User: The target is Fe-S protein maturation auxiliary factor PG_1777 from Porphyromonas gingivalis.

Target sequence: MNNEFLQTEEDIVRMLRTVYDPEIPVNVYDLGLIYNVDVGADGFVTVTMTLTAPNCPAADFIIEDVRMKVESVKGVKGVKIDLTFEPEWNKDMMSEEAMLELGFL

Starting minibinder: SAAERRLERAEARYERAKEAFFRRYGEFEREFREEDDDDDDDDDYEAYRMEEYLARYEQDPELQRLFAAYRRAFRAYLRERGRLQ

Computed backbone of the complex, before any changes:
Amino acid sequence: MNNEFLQTEEDIVRMLRTVYDPEIPVNVYDLGLIYNVDVGADGFVTVTMTLTAPNCPAADFIIEDVRMKVESVKGVKGVKIDLTFEPEWNKDMMSEEAMLELGFL
Amino acid sequence: SAAERRLERAEARYERAKEAFFRRYGEFEREFREEDDDDDDDDDYEAYRMEEYLARYEQDPELQRLFAAYRRAFRAYLRERGRLQ
Repeated sequence: MNNEFLQTEEDIVRMLRTVYDPEIPVNVYDLGLIYNVDVGADGFVTVTMTLTAPNCPAADFIIEDVRMKVESVKGVKGVKIDLTFEPEWNKDMMSEEAMLELGFL
Repeated sequence: SAAERRLERAEARYERAKEAFFRRYGEFEREFREEDDDDDDDDDYEAYRMEEYLARYEQDPELQRLFAAYRRAFRAYLRERGRLQ
């Protein structure tokens, strides 16, 4: 893989760590809501993501914040958000550090 | 019951802390966005802006204080909810 694509993906993750879920005080990346980040050679990025529940009232806010943050990264020409609930999110998908900070461990 | 009232109070504190954090988060986002120089849109400027955003975000004392309060209120709410199960 081209090192530029790896740097772009790393920068996307850094920005995603500034996006928060209002139901659980953890950024969406450490919460495990981001299933995949695909950086295309044309600069178009697809983010495959989920929410903690399908009826989340903040869904539009979270998705729009993800889109804007990813669009701000150098080299990104466009962003597609692929919202999925397969697999369904569960708390075990969050990082160990996030679990410790919330008292789940 | 007294346990239900404690849970209701913990939930209310959690919701207020959440609202306070997201209000400041939105303000921070708007303030940073308003400083953007659209006329200087090259790759070096974009990289500089991202790094500045991240540095300001991590170092904003009000964001950090409000997030900590939000997380503490969440943990307190979870503890009260767990006592009723």

Expert: All structures and binding outcomes here are predictions, with no experimental measurements behind them.

User: What do Leu7→Phe, Asp43→Glu and Tyr70→Trp do to the binder?

Expert: They are predicted to weaken binding greatly. Originally, Leu7 makes no steady contact, Asp43 touches target Lys74, and Tyr70 meets target Pro22 and Pro25. The candidate cannot be placed reliably, so the cause is unclear.

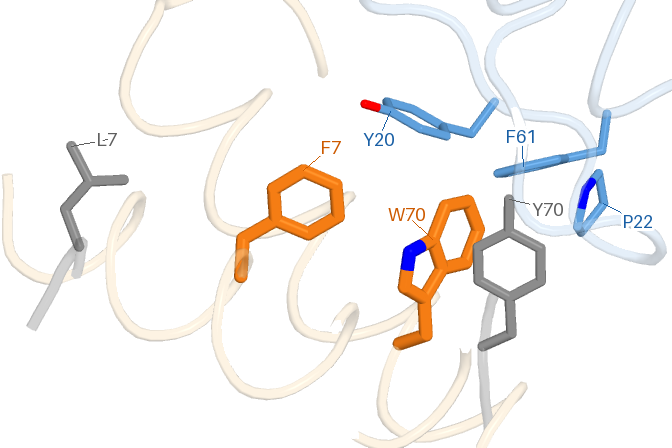
Tyr70→Trp and Leu7→Phe near target Tyr20, Pro22 and Phe61, with the old binder overlaid on the new pose (old side chains gray, new orange, target blue). Each close-up shows one of several predicted models, with close polar atoms joined by dashes; the text goes by what most predictions agree on, which may be fewer bonds.

User: What about Tyr25→Arg with Phe67→Leu?

Expert: This candidate underperforms the start in silico. Arg25 pairs with target Asp65 but gives up packing against target Tyr20 and approaches the target's positive Lys69. The smaller Leu67 loses target Pro25. Either substitution could be responsible.

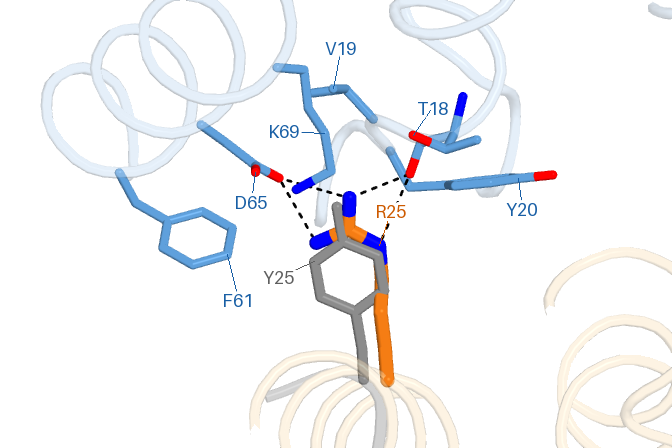
Tyr25→Arg among target Thr18, Tyr20, Asp65 and Lys69.

User: And Ala47→Glu with Leu54→Tyr?

Expert: The pair is predicted to bind far more weakly. Leu54 rests against target Arg14 and Met15, whereas tyrosine shifts to target Thr18. Position 47 moves from target Lys74 to Ser72, and binder Glu51 loses its salt bridge to target Arg14. The larger side chains may fit this helix poorly.

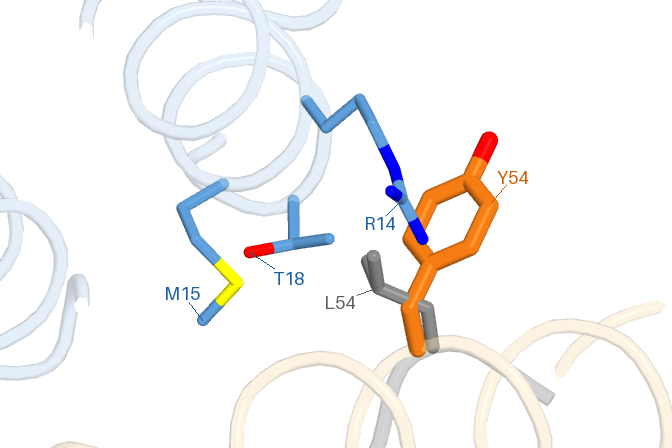
Leu54→Tyr beside target Arg14, Met15 and Thr18.

User: How do Tyr14→Trp, Gly26→Pro and Arg71→Phe fare?

Expert: They underperform badly in silico, leaving no dependable binding mode. Tyr14 and Arg71 originally hydrogen-bond to the target's backbone, while Gly26 has no steady contact. Proline might distort the binder's first helix, but its effect is not isolated.

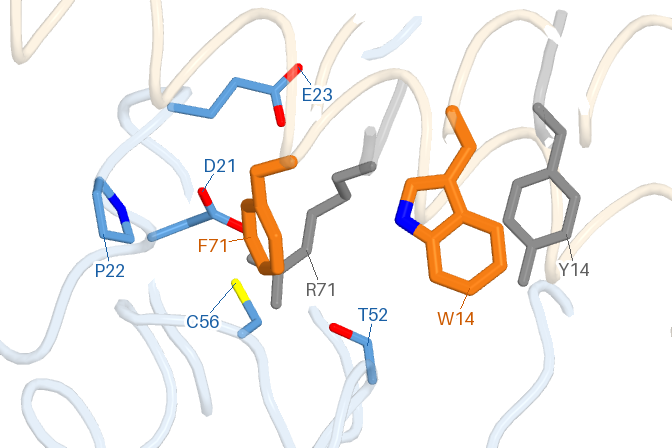
Arg71→Phe and Tyr14→Trp with target Asp21, Pro22 and Glu23, the old binder overlaid on the new pose.

User: What happens with Asp43→Glu and Tyr53→Ser?

Expert: Predicted binding is much weaker. Glu43 gains a salt bridge to target Lys74, but Ser53 loses the tyrosine's contacts with target Met15, Thr18 and Lys69. Serine is probably too short to cover that patch.

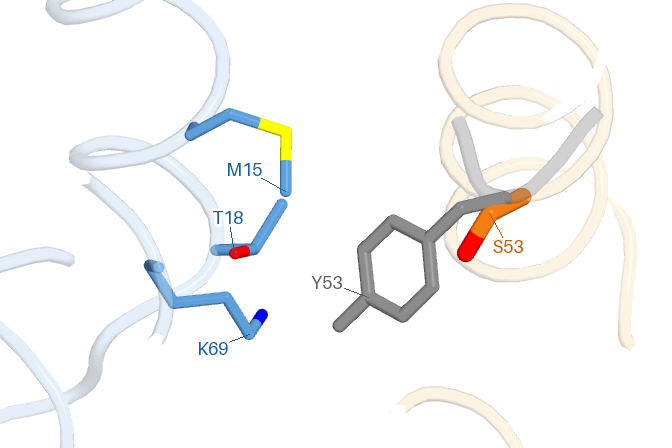
Tyr53→Ser opposite target Met15, Thr18 and Lys69.

User: And Tyr25→Lys with Tyr70→Trp?

Expert: This candidate is predicted to bind more tightly and replaces the start as the current lead. Lys25 retains contact with target Thr18 and Tyr20 and forms a salt bridge with target Asp65. Trp70 trades a backbone hydrogen bond for broader packing across target Tyr20, Pro22, Ile24 and Pro25. Charge pairing, nonpolar coverage or both may help.

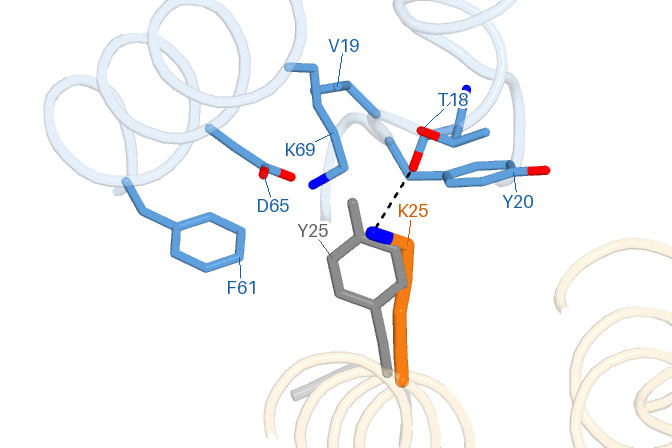
Tyr25→Lys among target Thr18, Tyr20, Asp65 and Lys69.

User: From there, what about Tyr14→Phe, Lys25→Phe and Trp70→Tyr?

Expert: Predicted binding is about level, so the current lead stays. Phe14 loses the hydrogen bond to target Glu23, and Phe25 the salt bridge to target Asp65. Tyr70 recovers its bond to the backbone of target Pro22, possibly compensating.

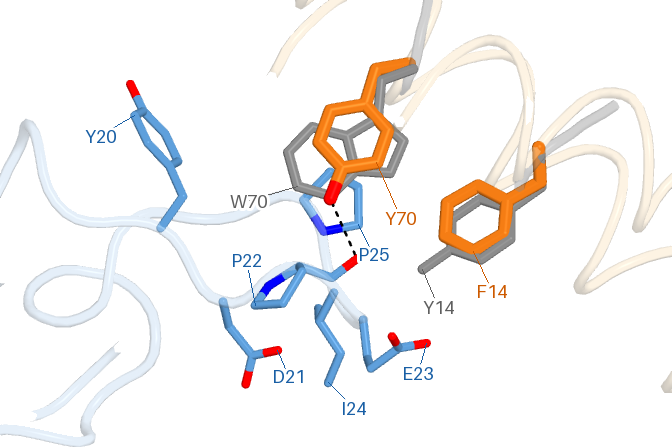
Trp70→Tyr and Tyr14→Phe along the target's Tyr20–Pro25 loop.

User: What of Lys25→Gln, Asp43→Trp and Trp70→Leu?

Expert: They roughly match the current lead in silico. Gln25 hydrogen-bonds to target Asp65, Trp43 loses target Lys74, and Leu70 leaves the loop for target Phe61. The binder sits differently, so this says little about the original fit.

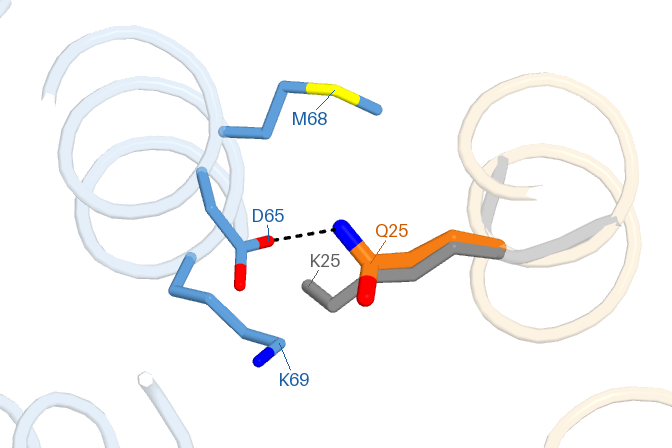
Lys25→Gln near target Asp65, Met68 and Lys69, the old binder overlaid on the new pose.

User: How about Glu29→Asp, Met50→Tyr and Glu51→Trp?

Expert: These are predicted to weaken binding. Asp29 still pairs with target Lys69, and Tyr50 adds a hydrogen bond to target Asp11. However, Trp51 gives up the salt bridge to target Arg14, and binder Lys18 loses its bridge to target Glu23. Those losses may outweigh the added aromatic packing.

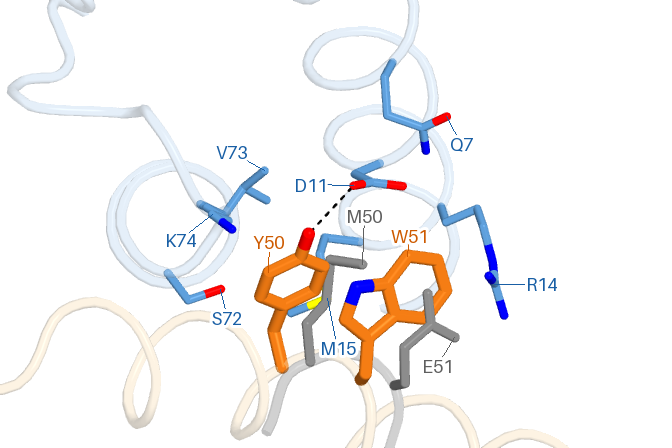
Met50→Tyr and Glu51→Trp against target Asp11, Arg14, Met15 and Val73.

User: And Tyr14→Phe, Asp43→Glu and Trp70→Tyr?

Expert: Computed binding hardly changes. Phe14 rests on target Glu23 without hydrogen-bonding, Glu43 pairs with target Lys77, and Tyr70 exchanges some packing for backbone bonds to target Asp21 and Pro22. The trades appear to balance.

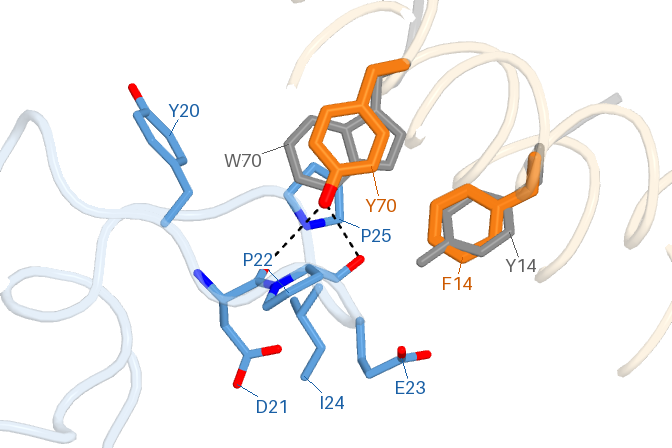
Trp70→Tyr and Tyr14→Phe beside target Asp21, Pro22, Glu23 and Pro25.

User: What comes of Tyr14→Leu, Tyr53→Asp and Trp70→Leu?

Expert: The candidate is predicted to bind far more weakly. Leu14 lets go of target Glu23, Asp53 abandons target Met15, Thr18 and Lys69, and Leu70 keeps only target Pro25. Removing these rings together probably uncovers too much interface.

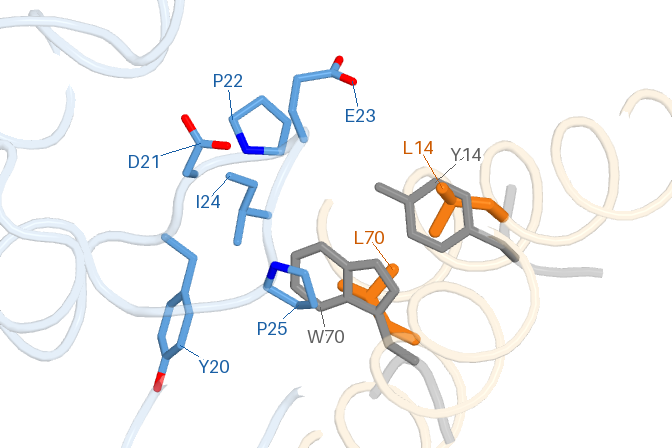
Trp70→Leu and Tyr14→Leu along target Tyr20–Pro25.

User: What about Glu51→Asp, Phe67→Trp and Trp70→Ile?

Expert: In silico, they underperform by a wide margin. Asp51 preserves the bridge to target Arg14, and Trp67 additionally reaches target Val26. Yet Ile70 touches only target Pro25, and binder Arg71 stops packing against target Pro25 and Leu102. Redistributing bulk may spoil the third helix's fit.

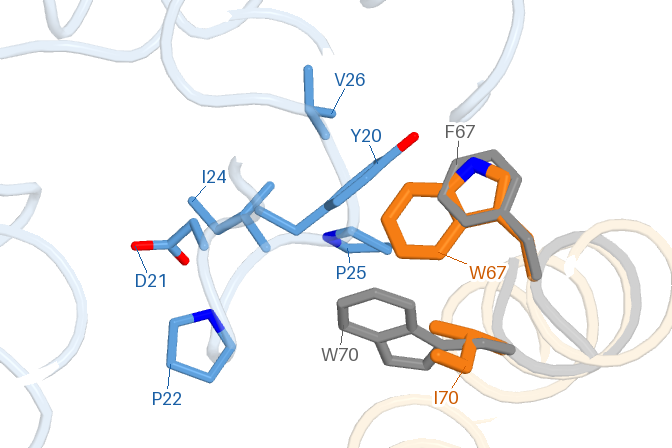
Trp70→Ile and Phe67→Trp near target Tyr20, Pro25 and Val26.

User: And Phe22→Tyr, Glu51→Asp and Phe74→Asn?

Expert: They are predicted to weaken binding sharply. Tyr22 swaps packing on target Tyr20 and Pro22 for a backbone hydrogen bond, while Asn74 loses target Ile24 and Leu102. Asp51 still pairs with target Arg14, but binder Lys18 and Lys25 lose their salt bridges. Polar replacements probably suit these nonpolar surfaces poorly.

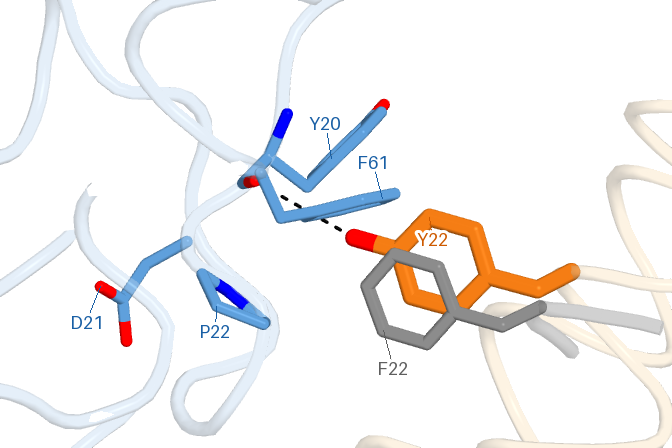
Phe22→Tyr beside target Tyr20, Pro22 and Phe61.

User: How do Met50→Lys, Trp70→Ile and Arg71→Thr compare?

Expert: They fall far below the current lead in silico, with no trustworthy placement. In the lead, Met50 lies against target Asp11, Met15 and Val73, while Trp70 and Arg71 both meet target Pro25. Burying lysine's charge could be costly, but no new contacts can confirm that.

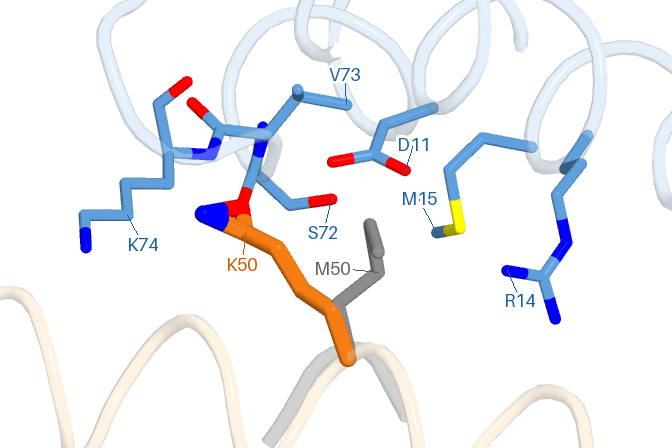
Met50→Lys with target Asp11, Met15 and Val73.

User: What do Asp43→Glu and Arg71→Val give?

Expert: Predicted binding is essentially unchanged. Glu43 stays against target Lys74. Val71 keeps packing on target Pro25 but loses arginine's backbone hydrogen bond and its bridge to target Glu101, suggesting these are dispensable.

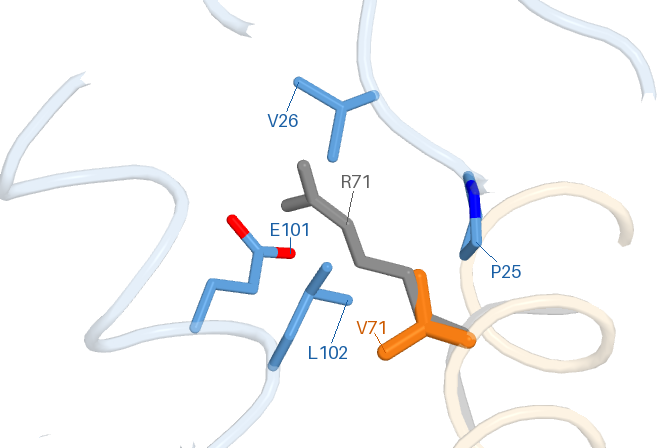
Arg71→Val near target Pro25, Glu101 and Leu102.

User: And Asp43→Glu, Phe67→Leu and Arg71→Val?

Expert: Together they are predicted to strengthen binding, and all three enter the current lead. Glu43 pairs with target Lys77, Leu67 keeps target Tyr20 but releases Pro25, and Val71 touches that proline. Binder Tyr14 gains a hydrogen bond to target Glu23. Only Leu67 distinguishes this from the previous candidate, so it helps here, perhaps by letting the helix settle. Its earlier loss alongside Arg25 cautions that context may matter.

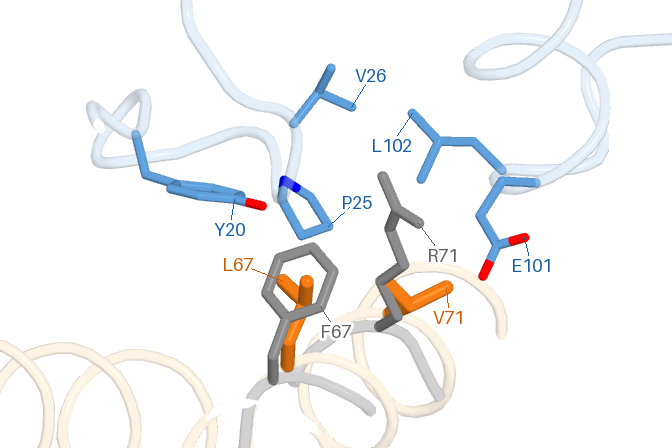
Arg71→Val and Phe67→Leu facing target Tyr20, Pro25 and Glu101.

User: What about Glu46→Val, Glu52→Leu and Pro61→Ala?

Expert: This candidate slightly outperforms the current lead in silico and takes its place. Glu46 only grazes target Ser72, whereas Val46 rests against target Lys74. Positions 52 and 61 make no steady contact before or after, so any contribution is probably indirect.

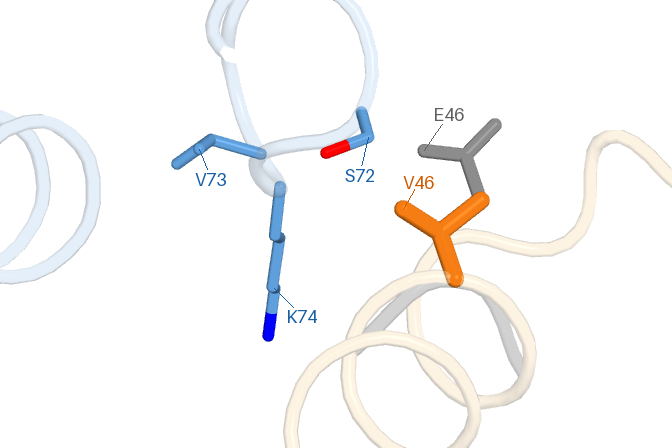
Glu46→Val beside target Ser72, Val73 and Lys74.

User: And Tyr14→Asn, Asp44→Tyr and Trp70→Met?

Expert: Predicted binding stays about the same, and none is carried forward. Asn14 loses the hydrogen bonds to target Glu23, Tyr44 loses the bridge to target Lys74, and Met70 retains only target Pro25. The contacts do not explain this tolerance.

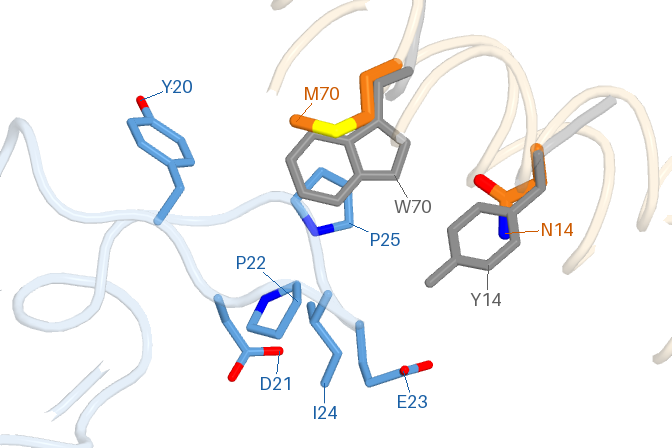
Trp70→Met and Tyr14→Asn along target Tyr20–Pro25.

User: Which design is best overall, and what does this target want?

Expert: The best carries Tyr25→Lys, Asp43→Glu, Glu46→Val, Glu52→Leu, Pro61→Ala, Phe67→Leu, Tyr70→Trp and Arg71→Val. It is predicted to bind far more tightly than the start, with a confidently modelled interface.

Final sequence: SAAERRLERAEARYERAKEAFFRRKGEFEREFREEDDDDDDDEDYVAYRMELYLARYEQDAELQRLLAAWVRAFRAYLRERGRLQ

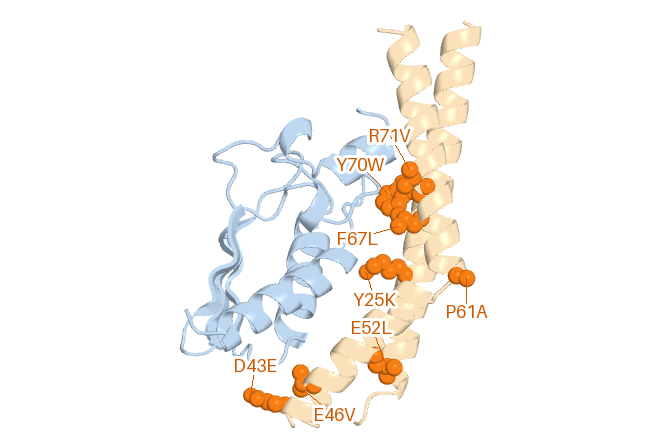
The final complex, with the target pale blue, the binder pale orange and substituted side chains as orange spheres.

The predictions favor nonpolar coverage of two regions, although grouped substitutions leave most individual roles inferred. Binder Met50, Tyr53 and Leu54 cover the helix around target Met15, apparently preferring a ring at 53 between aliphatic neighbors. Binder Phe21, Phe22, Leu67, Trp70, Val71 and Phe74 cover the target's Tyr20–Pro25 loop, with Phe74 also reaching target Leu102 and Phe104.

Bigger is not always favored: leucine beats phenylalanine at 67 alongside Glu43 and Val71, and some combinations with tyrosine or methionine at 70 match tryptophan. Binder positions 14 and 25 also tolerate variety. Around these patches, binder Lys18, Glu29 and Glu51 complement target Glu23, Lys69 and Arg14, respectively.

The predictions disfavor combinations that put small polar residues at binder positions 53 or 74, tyrosine at 54, lysine at 50, isoleucine at 70 or proline at 26. They favor preserving the nonpolar core over gaining a salt bridge at its edge.